Redesigning an antibody Fv against a Microviridae nonstructural protein

The target was a nonstructural protein from Microviridae sp., or possibly one domain of it.

Target sequence: MKLTIFSIYDEKAQAFITPFALPQAGMAMRTFADCCNNPEHAFGKHPHDYTLFQIGEFDDETAAITPTKKPLGNGVEFVALELADKQEQLEMTAALDEQEEKTDDVTGTAFPANA

Starting heavy and light variable domains: VH: QVQLPESGPRLVKPSETLSLTCSVSGESISSPVNEWTWIRQHPGKGLEWIGNIYVKGEPNYSPSLKTRLTISIDTSKNQFYLRLNSATAADTAVYYCARNYQGRRRRSSGRIDYAVWGQGTTVTVSS VL: DIVMTQSPLSLPVTPGEPASISCRSSQSLFVADPGTYLDWYLQKPGQSPQLLIYLASNRASGVPDRFSGSGSGTYFTLKISRVEAEDVGVYYCMQTFDDHYTFGQGTKVEIK

In silico complex, binder last:
């Protein structure tokens, strides 16, 4: 299987975090967006400080690594647009927290919580 | 509301290039989390994923079509495209464009519009 | 390619009764976060496909709560608690786990 290697540039730390690998870039972008839209996540508190990068490919049969460096976007680009729907606003504080999955728990995620 | 009309020639001759355009209205194609996708459905058959593209990064292609396939995006026109070279009768199908996955709002939103599909366009490859 | 296998391929139903469709993948679709990369679609007669379930168990916006998805790893189930006449059409599972997605063969749901 071929995995894509990612990292996140932390502007305050002036450094990239420890790399991580996923089957495809869409997964990294969606998970990064979830973190950027979570107000209790470090990325959600300061999304402008974090930029997602694709930094390579990894072949798990041969251990071959092909380096690249492609910015996929800054955290502010991943923050969802606000909706003007009153019904949606009334439901926000009550219903999303019942969504079940610990999507705001980033301790077990592919993304580090203390980045 | 978000709409994804497909357009392009309805009849394509064998060996020519099948070219389609998906015009995006009701949202900007520039969001990095949106996945712009082509799907087709042969007559009387199921759905076949063709490929996708993000505004950032490389397109992904179905392995069976990869050697003939190009997917591209033009953010200034709010459009993305399908080109399938060397068309054969086996490429006759209804072609759909779709936007998969709009980035989740912060938890206070409550609504997620995960996928929107076009109405589909029939392309016939015939002499 | 990840092969997606649906069962049954044809499902005659009686309105008001439950229905169940299964989908099996040739490899695990699980990633630790956010979970399981499997979607369910319904294509009603003469219409484009519409998303019912994403990430194995989450209902898409506007989808009635009689639809539910479950499963993990390689085996997944879509359930309709009380079938209505408007639920006829072809149901597809689709994996979004790897960099090229695949659909199941489809399950045609019809009124008996």
């Amino acid at each position: 299987m071929k995995l894509t290697i990612f990292s996140i540039y932390d502007e305050k730390a002036q450094a990239f975090i420890t790399p991580f690998a996923l089957p495809q870039a869409g997964m990294a972008m969606r998970t990064f967006a979830d973190c950027c839209n979570n107000p209790e996540h470090a990325f959600g508190k300061h999304p402008h400080d974090y930029t997602l990068f694709q930094i390579g490919e990894f072949d798990d049969e041969t251990a071959a690594i092909t380096p690249t460096k492609k910015p996929l976007g800054n955290g502010v680009e991943f923050v969802a647009l606000e909706l003007a729907d009153k019904q949606e606003q009334l439901e926000m504080t009550a219903a999303l927290d019942e969504q079940e999955e610990k999507t705001d728990d980033v301790t077990g995620t592919a993304f580090p919580a203390n980045a | 509301q978000v709409q994804l009309p497909e357009s392009g020639p309805r009849l394509v001759k064998p060996s020519e290039t099948l070219s389609l355009t998906c015009s995006v209205s009701g949202e900007s194609i520039s969001s990095p989390v949106n996945e712009w996708t082509w799907i087709r459905q042969h007559p009387g058959k199921g759905l076949e994923w063709i490929g996708n593209i993000y505004v950032k990064g490389e397109p992904n292609y179905s392995p069976s079509l990869k050697t003939r396939l190009t997917i591209s995006i033009d953010t200034s026109k709010n459009q993305f495209y399908l080109r399938l070279n060397s068309a054969t009768a086996a490429d006759t199908a209804v072609y759909y464009c779709a936007r998969n996955y709009q980035g989740r709002r912060r938890r206070s939103s409550g609504r997620i519009d995960y996928a929107v599909w076009g109405q589909g366009t029939t392309v016939t490859v015939s002499s | 390619d990840i092969v997606m296998t649906q069962s049954p391929l044809s499902l005659p139903v009686t309105p008001g009764e439950p229905a169940s469709i299964s989908c099996r993948s040739s490899q695990s679709l699980f990633v630790a976060d956010p979970g399981t990369y499997l979607d369910w679609y319904l294509q009603k007669p003469g219409q484009s496909p519409q998303l019912l379930i994403y990430l194995a168990s989450n209902r898409a916006s506007g989808v009635p709560d009689r639809f539910s998805g479950s499963g993990s790893g390689t085996y997944f189930t879509l359930k309709i608690s009380r079938v209505e006449a408007e639920d006829v059409g072809v149901y597809y599972c689709m994996q979004t786990f790897d960099d090229h997605y695949t659909f199941g063969q489809g399950t045609k749901v019809e009124i008996k």

The starting site spanned the target's loop residues Pro23 and Gln24, a helix bearing Met27, Met29 and Asp34, and a later stretch including Lys70, Glu77 and Phe78. Numbering is sequential along each chain, and antibody residues are labelled heavy or light. All structures and binding outcomes here were computed, not measured. The starting design served as the first lead.

1. The first candidate put tryptophan in place of heavy Pro32, which rested against target Glu77 and Phe78 from CDR-H1. The variant was predicted to lose affinity. No reliable pose emerged; the bulky indole may not fit where the compact proline ring sat.

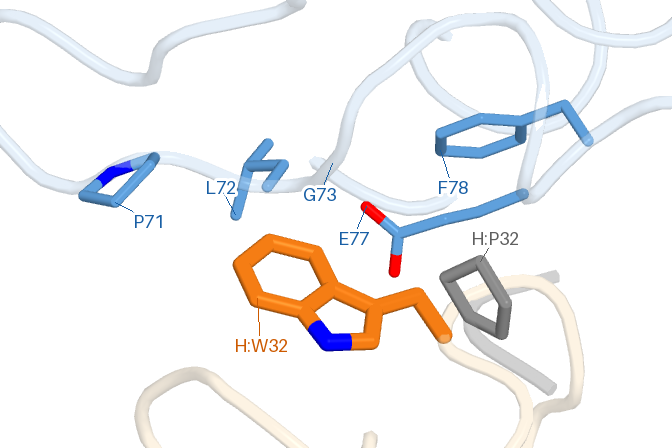
Tryptophan (new side chain, orange) in place of heavy Pro32 (old, gray), with target Glu77 and Phe78 (blue). Throughout, dashed lines are the polar contacts of just the one model drawn; the text counts only contacts that most of the models share.

2. This candidate combined tyrosine in place of heavy Glu35, glutamine in place of heavy Arg107, serine in place of light Asp33 and valine in place of light Phe97. The heavy residues had little target contact, while light Asp33 met target Thr109 and light Phe97 met Met1, Pro23 and Met27. Relative to the current lead, the set lowered predicted affinity. The pose was uncertain, though shrinking the phenylalanine plausibly cost hydrophobic contact.

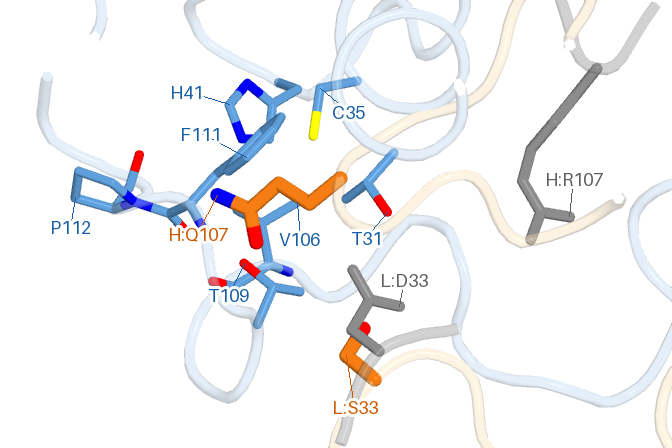
Glutamine at heavy 107 and serine at light 33, with target His41, Val106 and Thr109.

3. Phenylalanine went in place of light Tyr37, which lay against target Met27 in CDR-L1. This candidate was predicted to bind better and became the current lead. The ring stayed on Met27 as the pose shifted, while heavy Arg106 left target Asn37. Removing the hydroxyl probably suited the methionine's nonpolar surface.

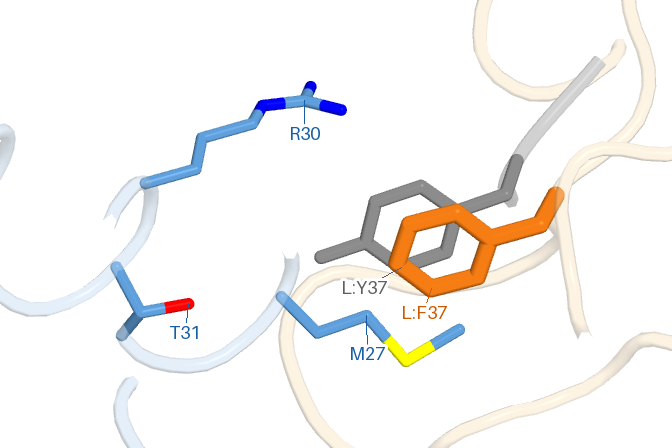
Phenylalanine in place of light Tyr37, with target Met27, Arg30 and Thr31.

4. Next came valine in place of heavy Pro32, serine in place of heavy Tyr54, tryptophan in place of light Phe97 and alanine in place of light Tyr101. The old residues touched, respectively, target Glu77 and Phe78; Gly26 and Met29; Met1, Pro23 and Met27; and Gln24, through a hydrogen bond. With these introduced, computed affinity fell sharply. No dependable pose remained, perhaps because several established contacts were disturbed together.

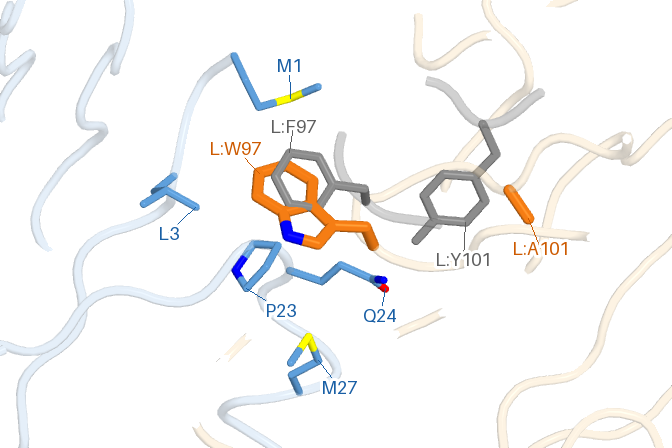
Tryptophan at light 97 and alanine at light 101, with target Met1, Pro23, Gln24 and Met27.

5. This candidate carried glutamine in place of heavy Arg107, lysine in place of heavy Ser109, tryptophan in place of light Phe97 and threonine in place of light Asp99. Heavy Arg107 now lay on target Pro39, heavy Ser109 had no stable partner, light Phe97 covered the Pro23 patch, and light Asp99 grazed Gln24. Predicted affinity decreased greatly relative to the current lead. The pose was unresolved; the larger ring at light 97 was a suspect, but was never tested alone.

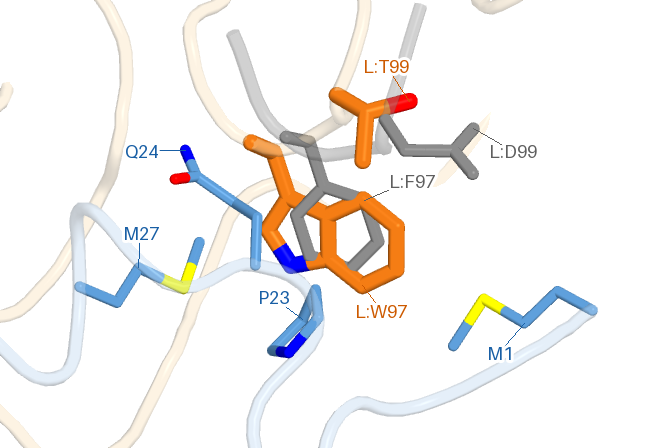
Tryptophan at light 97 and threonine at light 99, with target Pro23, Gln24 and Met27.

6. Leucine was tried in place of heavy Arg106, a CDR-H3 residue that only brushed target Ala80. The variant lost affinity in the prediction and had no trustworthy pose. So faint a contact did not explain the loss, though positive charge may help near this acidic target.

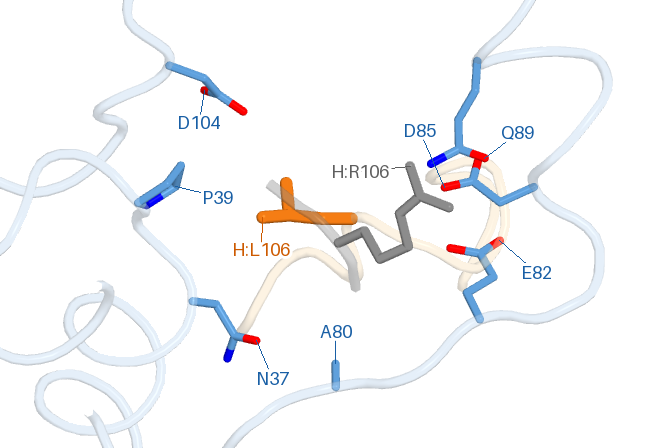
Leucine in place of heavy Arg106, with target Ala80, Glu82 and Asp85.

7. Leucine went in place of light Phe97, the CDR-L3 ring against target Met1, Pro23 and Met27. Compared with the current lead, it lowered modelled affinity. Leucine kept Met1 and Pro23, but in the shifted pose both it and light Val31 lost Met27. Hydrophobicity alone seemed insufficient without the ring's shape and reach.

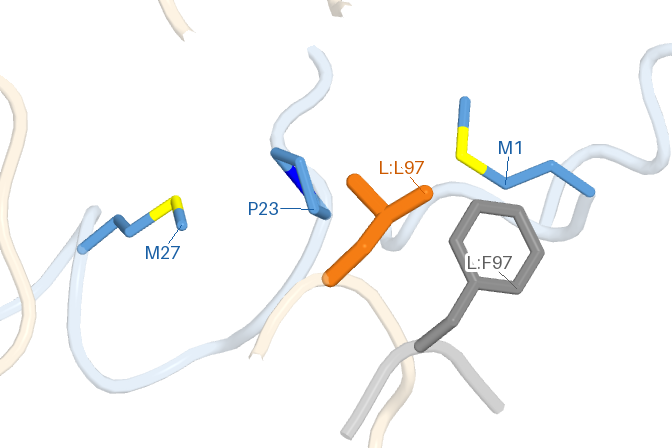
Leucine in place of light Phe97, with target Met1, Pro23 and Met27.

8. This candidate had alanine in place of heavy Ile112, leucine in place of light Phe37, threonine in place of light Leu55 and serine in place of light Asp98. Light Phe37 lay on target Met27, light Asp98 skimmed Pro23 and Gln24, and the others had no lasting contact. It was predicted to perform worse than the current lead. Light Leu37 still met Met27 and light Ser98 still grazed Gln24, so the contacts offered little explanation.

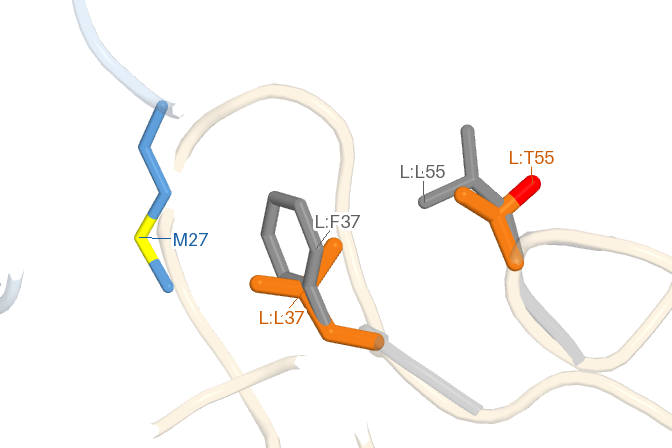
Leucine at light 37 and threonine at light 55, with target Met27.

9. Phenylalanine was put in place of heavy Val33, which sat against target Phe78. With it introduced, predicted affinity fell steeply. No convincing pose was found, suggesting that this spot had room for a small branched side chain but not a ring.

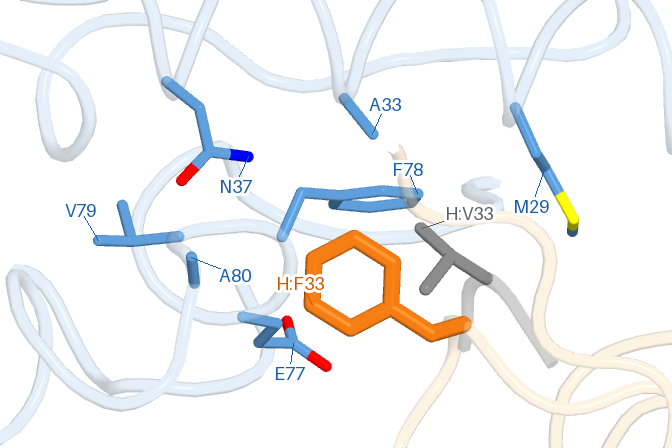
Phenylalanine in place of heavy Val33, with target Met29, Ala33 and Phe78.

10. The substitutions were glutamate in place of heavy Tyr101, alanine in place of heavy Arg107, aspartate in place of light Phe37 and asparagine in place of light Tyr101. The old residues met target Arg30, Pro39, Met27 and Gln24, respectively. Computed affinity dropped far below that of the current lead, with no credible pose. Placing a carboxylate against Met27 was one plausible cost among several.

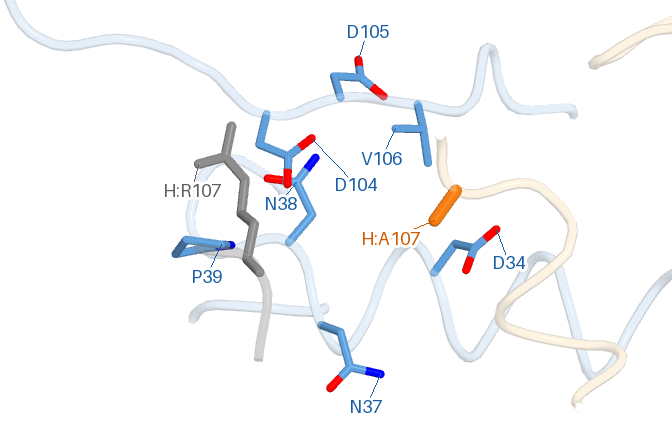
Alanine in place of heavy Arg107, with target Asn37, Asn38 and Pro39.

11. This candidate brought isoleucine in place of heavy Ser31, leucine in place of heavy Asn34, arginine in place of heavy Lys56 and histidine in place of light Pro34. Only the lysine had steady contacts, lying along target Leu72 and forming a salt bridge with Glu77. The variant gained predicted affinity and became the current lead, with all four carried forward.
Heavy Arg56 kept the lysine's contacts, heavy Ile31 reached target Leu81, and heavy Leu34 remained unengaged. Light His34 met target Leu22, Thr31 and Ala110, hydrogen bonding to Thr31. The shifted pose also brought heavy Val33 onto target Met29, light Val31 onto Pro23 and light Phe37 onto Arg30. A broader interface probably helped, though no single substitution could be credited.

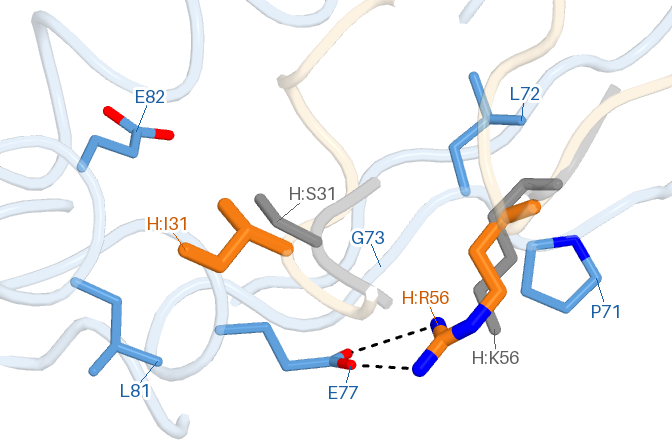
Arginine at heavy 56 and isoleucine at heavy 31, with target Leu72, Glu77 and Leu81.

12. Glutamate went in place of heavy Arg104, which lay against target Asp34. Predicted affinity stayed near baseline, and the current lead was retained. The glutamate found no stable partner, and light Phe37 left target Arg30 as the pose moved. Tolerance of a charge reversal suggested that the arginine contributed little overall.

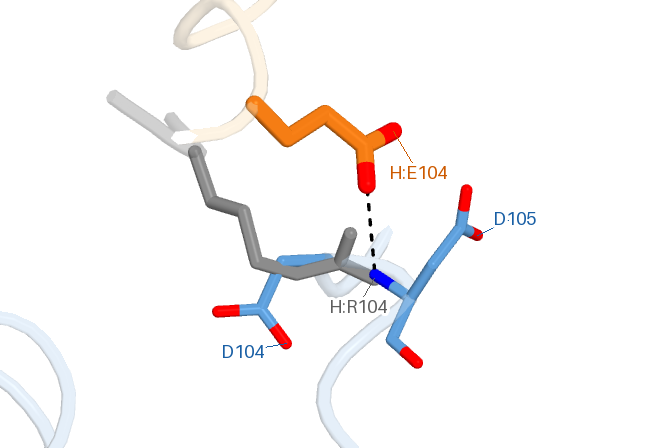
Glutamate in place of heavy Arg104, with target Asp104 and Asp105.

13. Valine was put in place of heavy Gly57, which just grazed target Lys70 from CDR-H2. This candidate was predicted to outperform the current lead and replaced it. Valine settled against target Ala25 and Met29, probably filling nonpolar space that glycine left empty. In the adjusted pose, heavy Arg56 hydrogen bonded to the backbone of target Leu72, heavy Tyr101 reached Leu83, and heavy Arg104 reached Asn38.

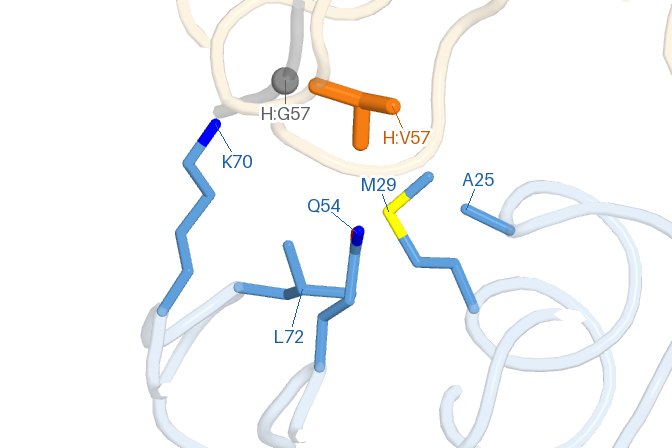
Valine in place of heavy Gly57, with target Ala25, Met29 and Lys70.

14. On the heavy chain came methionine in place of Tyr54, tryptophan in place of Glu58, aspartate in place of Gln102 and glutamine in place of Arg105. The tyrosine covered target Gly26 and Met29, the glutamate formed a salt bridge with Lys70, and the others brushed Arg30 and Asn37, respectively. With these introduced, modelled affinity fell markedly.
Methionine kept the tyrosine's partners, but tryptophan could not preserve the salt bridge. The pose shifted, pulling heavy Pro32 off target Glu77 and loosening packing on Leu72 and Leu83. Those losses apparently outweighed a new salt bridge between heavy Glu35 and target Arg30.

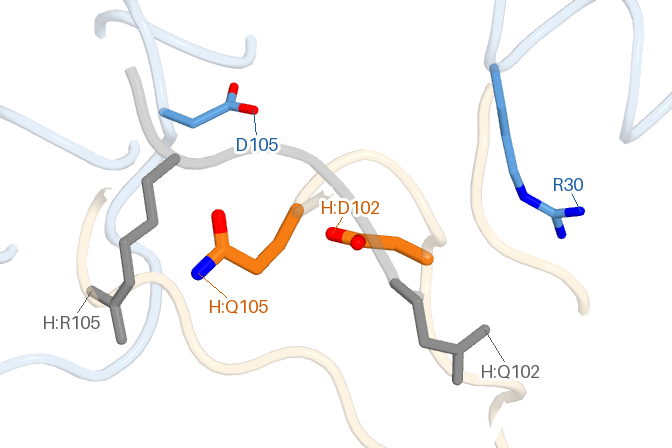
Glutamine at heavy 105 and aspartate at heavy 102, with target Arg30 and Asp105.

15. This candidate had glutamate in place of both heavy Arg104 and heavy Arg111, asparagine in place of light Asp33 and leucine in place of light His34. Heavy Arg104 met target Asp34 and Asn38, while heavy Arg111 paired with Asp34 but sat near the like-charged Arg30. Light Asp33 touched target Thr109, and light His34 met Leu22, Thr31 and Ala110. Predicted affinity roughly matched the current lead, which was kept.
The glutamates and asparagine largely disengaged, and contacts with target Met29 and Leu83 thinned. Light Leu34 lost the hydrogen bond but covered target Leu22, Met27 and Thr31. That packing, with relief of the repulsion, may have offset the losses.

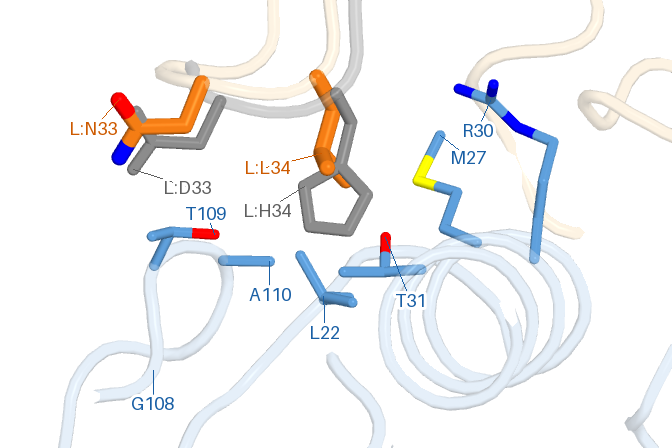
Leucine at light 34 and asparagine at light 33, with target Leu22, Met27, Thr31 and Thr109.

16. Glycine went in place of heavy Arg56, which lay along target Leu72, hydrogen bonded to its backbone and formed a salt bridge with Glu77. The variant was predicted to lose much of its affinity and had no reliable pose. Removing the side chain presumably forfeited all these interactions, and may have loosened the loop.

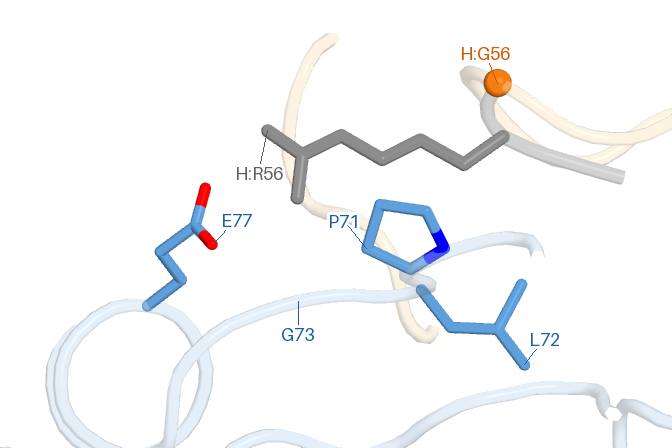
Glycine in place of heavy Arg56, with target Leu72 and Glu77.

The best design was candidate 13, carrying heavy Ile31, Leu34, Arg56 and Val57 with light His34 and Phe37. It was predicted to bind far better than the starting design, although its modelled interface was only moderately certain.

Final sequences: VH: QVQLPESGPRLVKPSETLSLTCSVSGESISIPVLEWTWIRQHPGKGLEWIGNIYVRVEPNYSPSLKTRLTISIDTSKNQFYLRLNSATAADTAVYYCARNYQGRRRRSSGRIDYAVWGQGTTVTVSS VL: DIVMTQSPLSLPVTPGEPASISCRSSQSLFVADHGTFLDWYLQKPGQSPQLLIYLASNRASGVPDRFSGSGSGTYFTLKISRVEAEDVGVYYCMQTFDDHYTFGQGTKVEIK

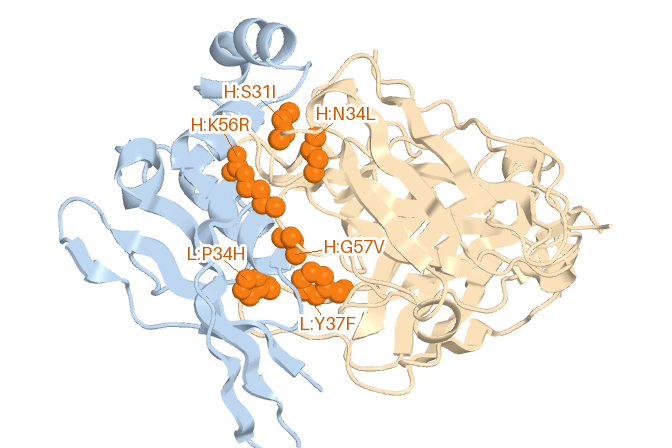
The final complex, with the target pale blue, the antibody pale orange and the substituted side chains as orange spheres.

The predictions favored well-fitted nonpolar side chains around the target's methionines: valine at heavy 57 against Ala25 and Met29, phenylalanine at light 37 against Met27, and phenylalanine at light 97 by Met1 and Pro23. Heavy Pro32 and Val33, beside target Phe78, appeared to need their compact size.

They also favored a long, positive side chain at heavy 56 for target Leu72 and Glu77. Less certain, because they changed only in groups, were heavy Ile31 on target Leu81, heavy Tyr54 on Met29, heavy Glu58 opposite Lys70, light Tyr101 bonded to Gln24, and histidine or leucine at light 34 over Leu22 and Thr31. Heavy 104 tolerated either charge. The substitutions to avoid, on these predictions, were large rings at heavy 32 or 33, glycine at heavy 56, and leucine at heavy 106 or light 97.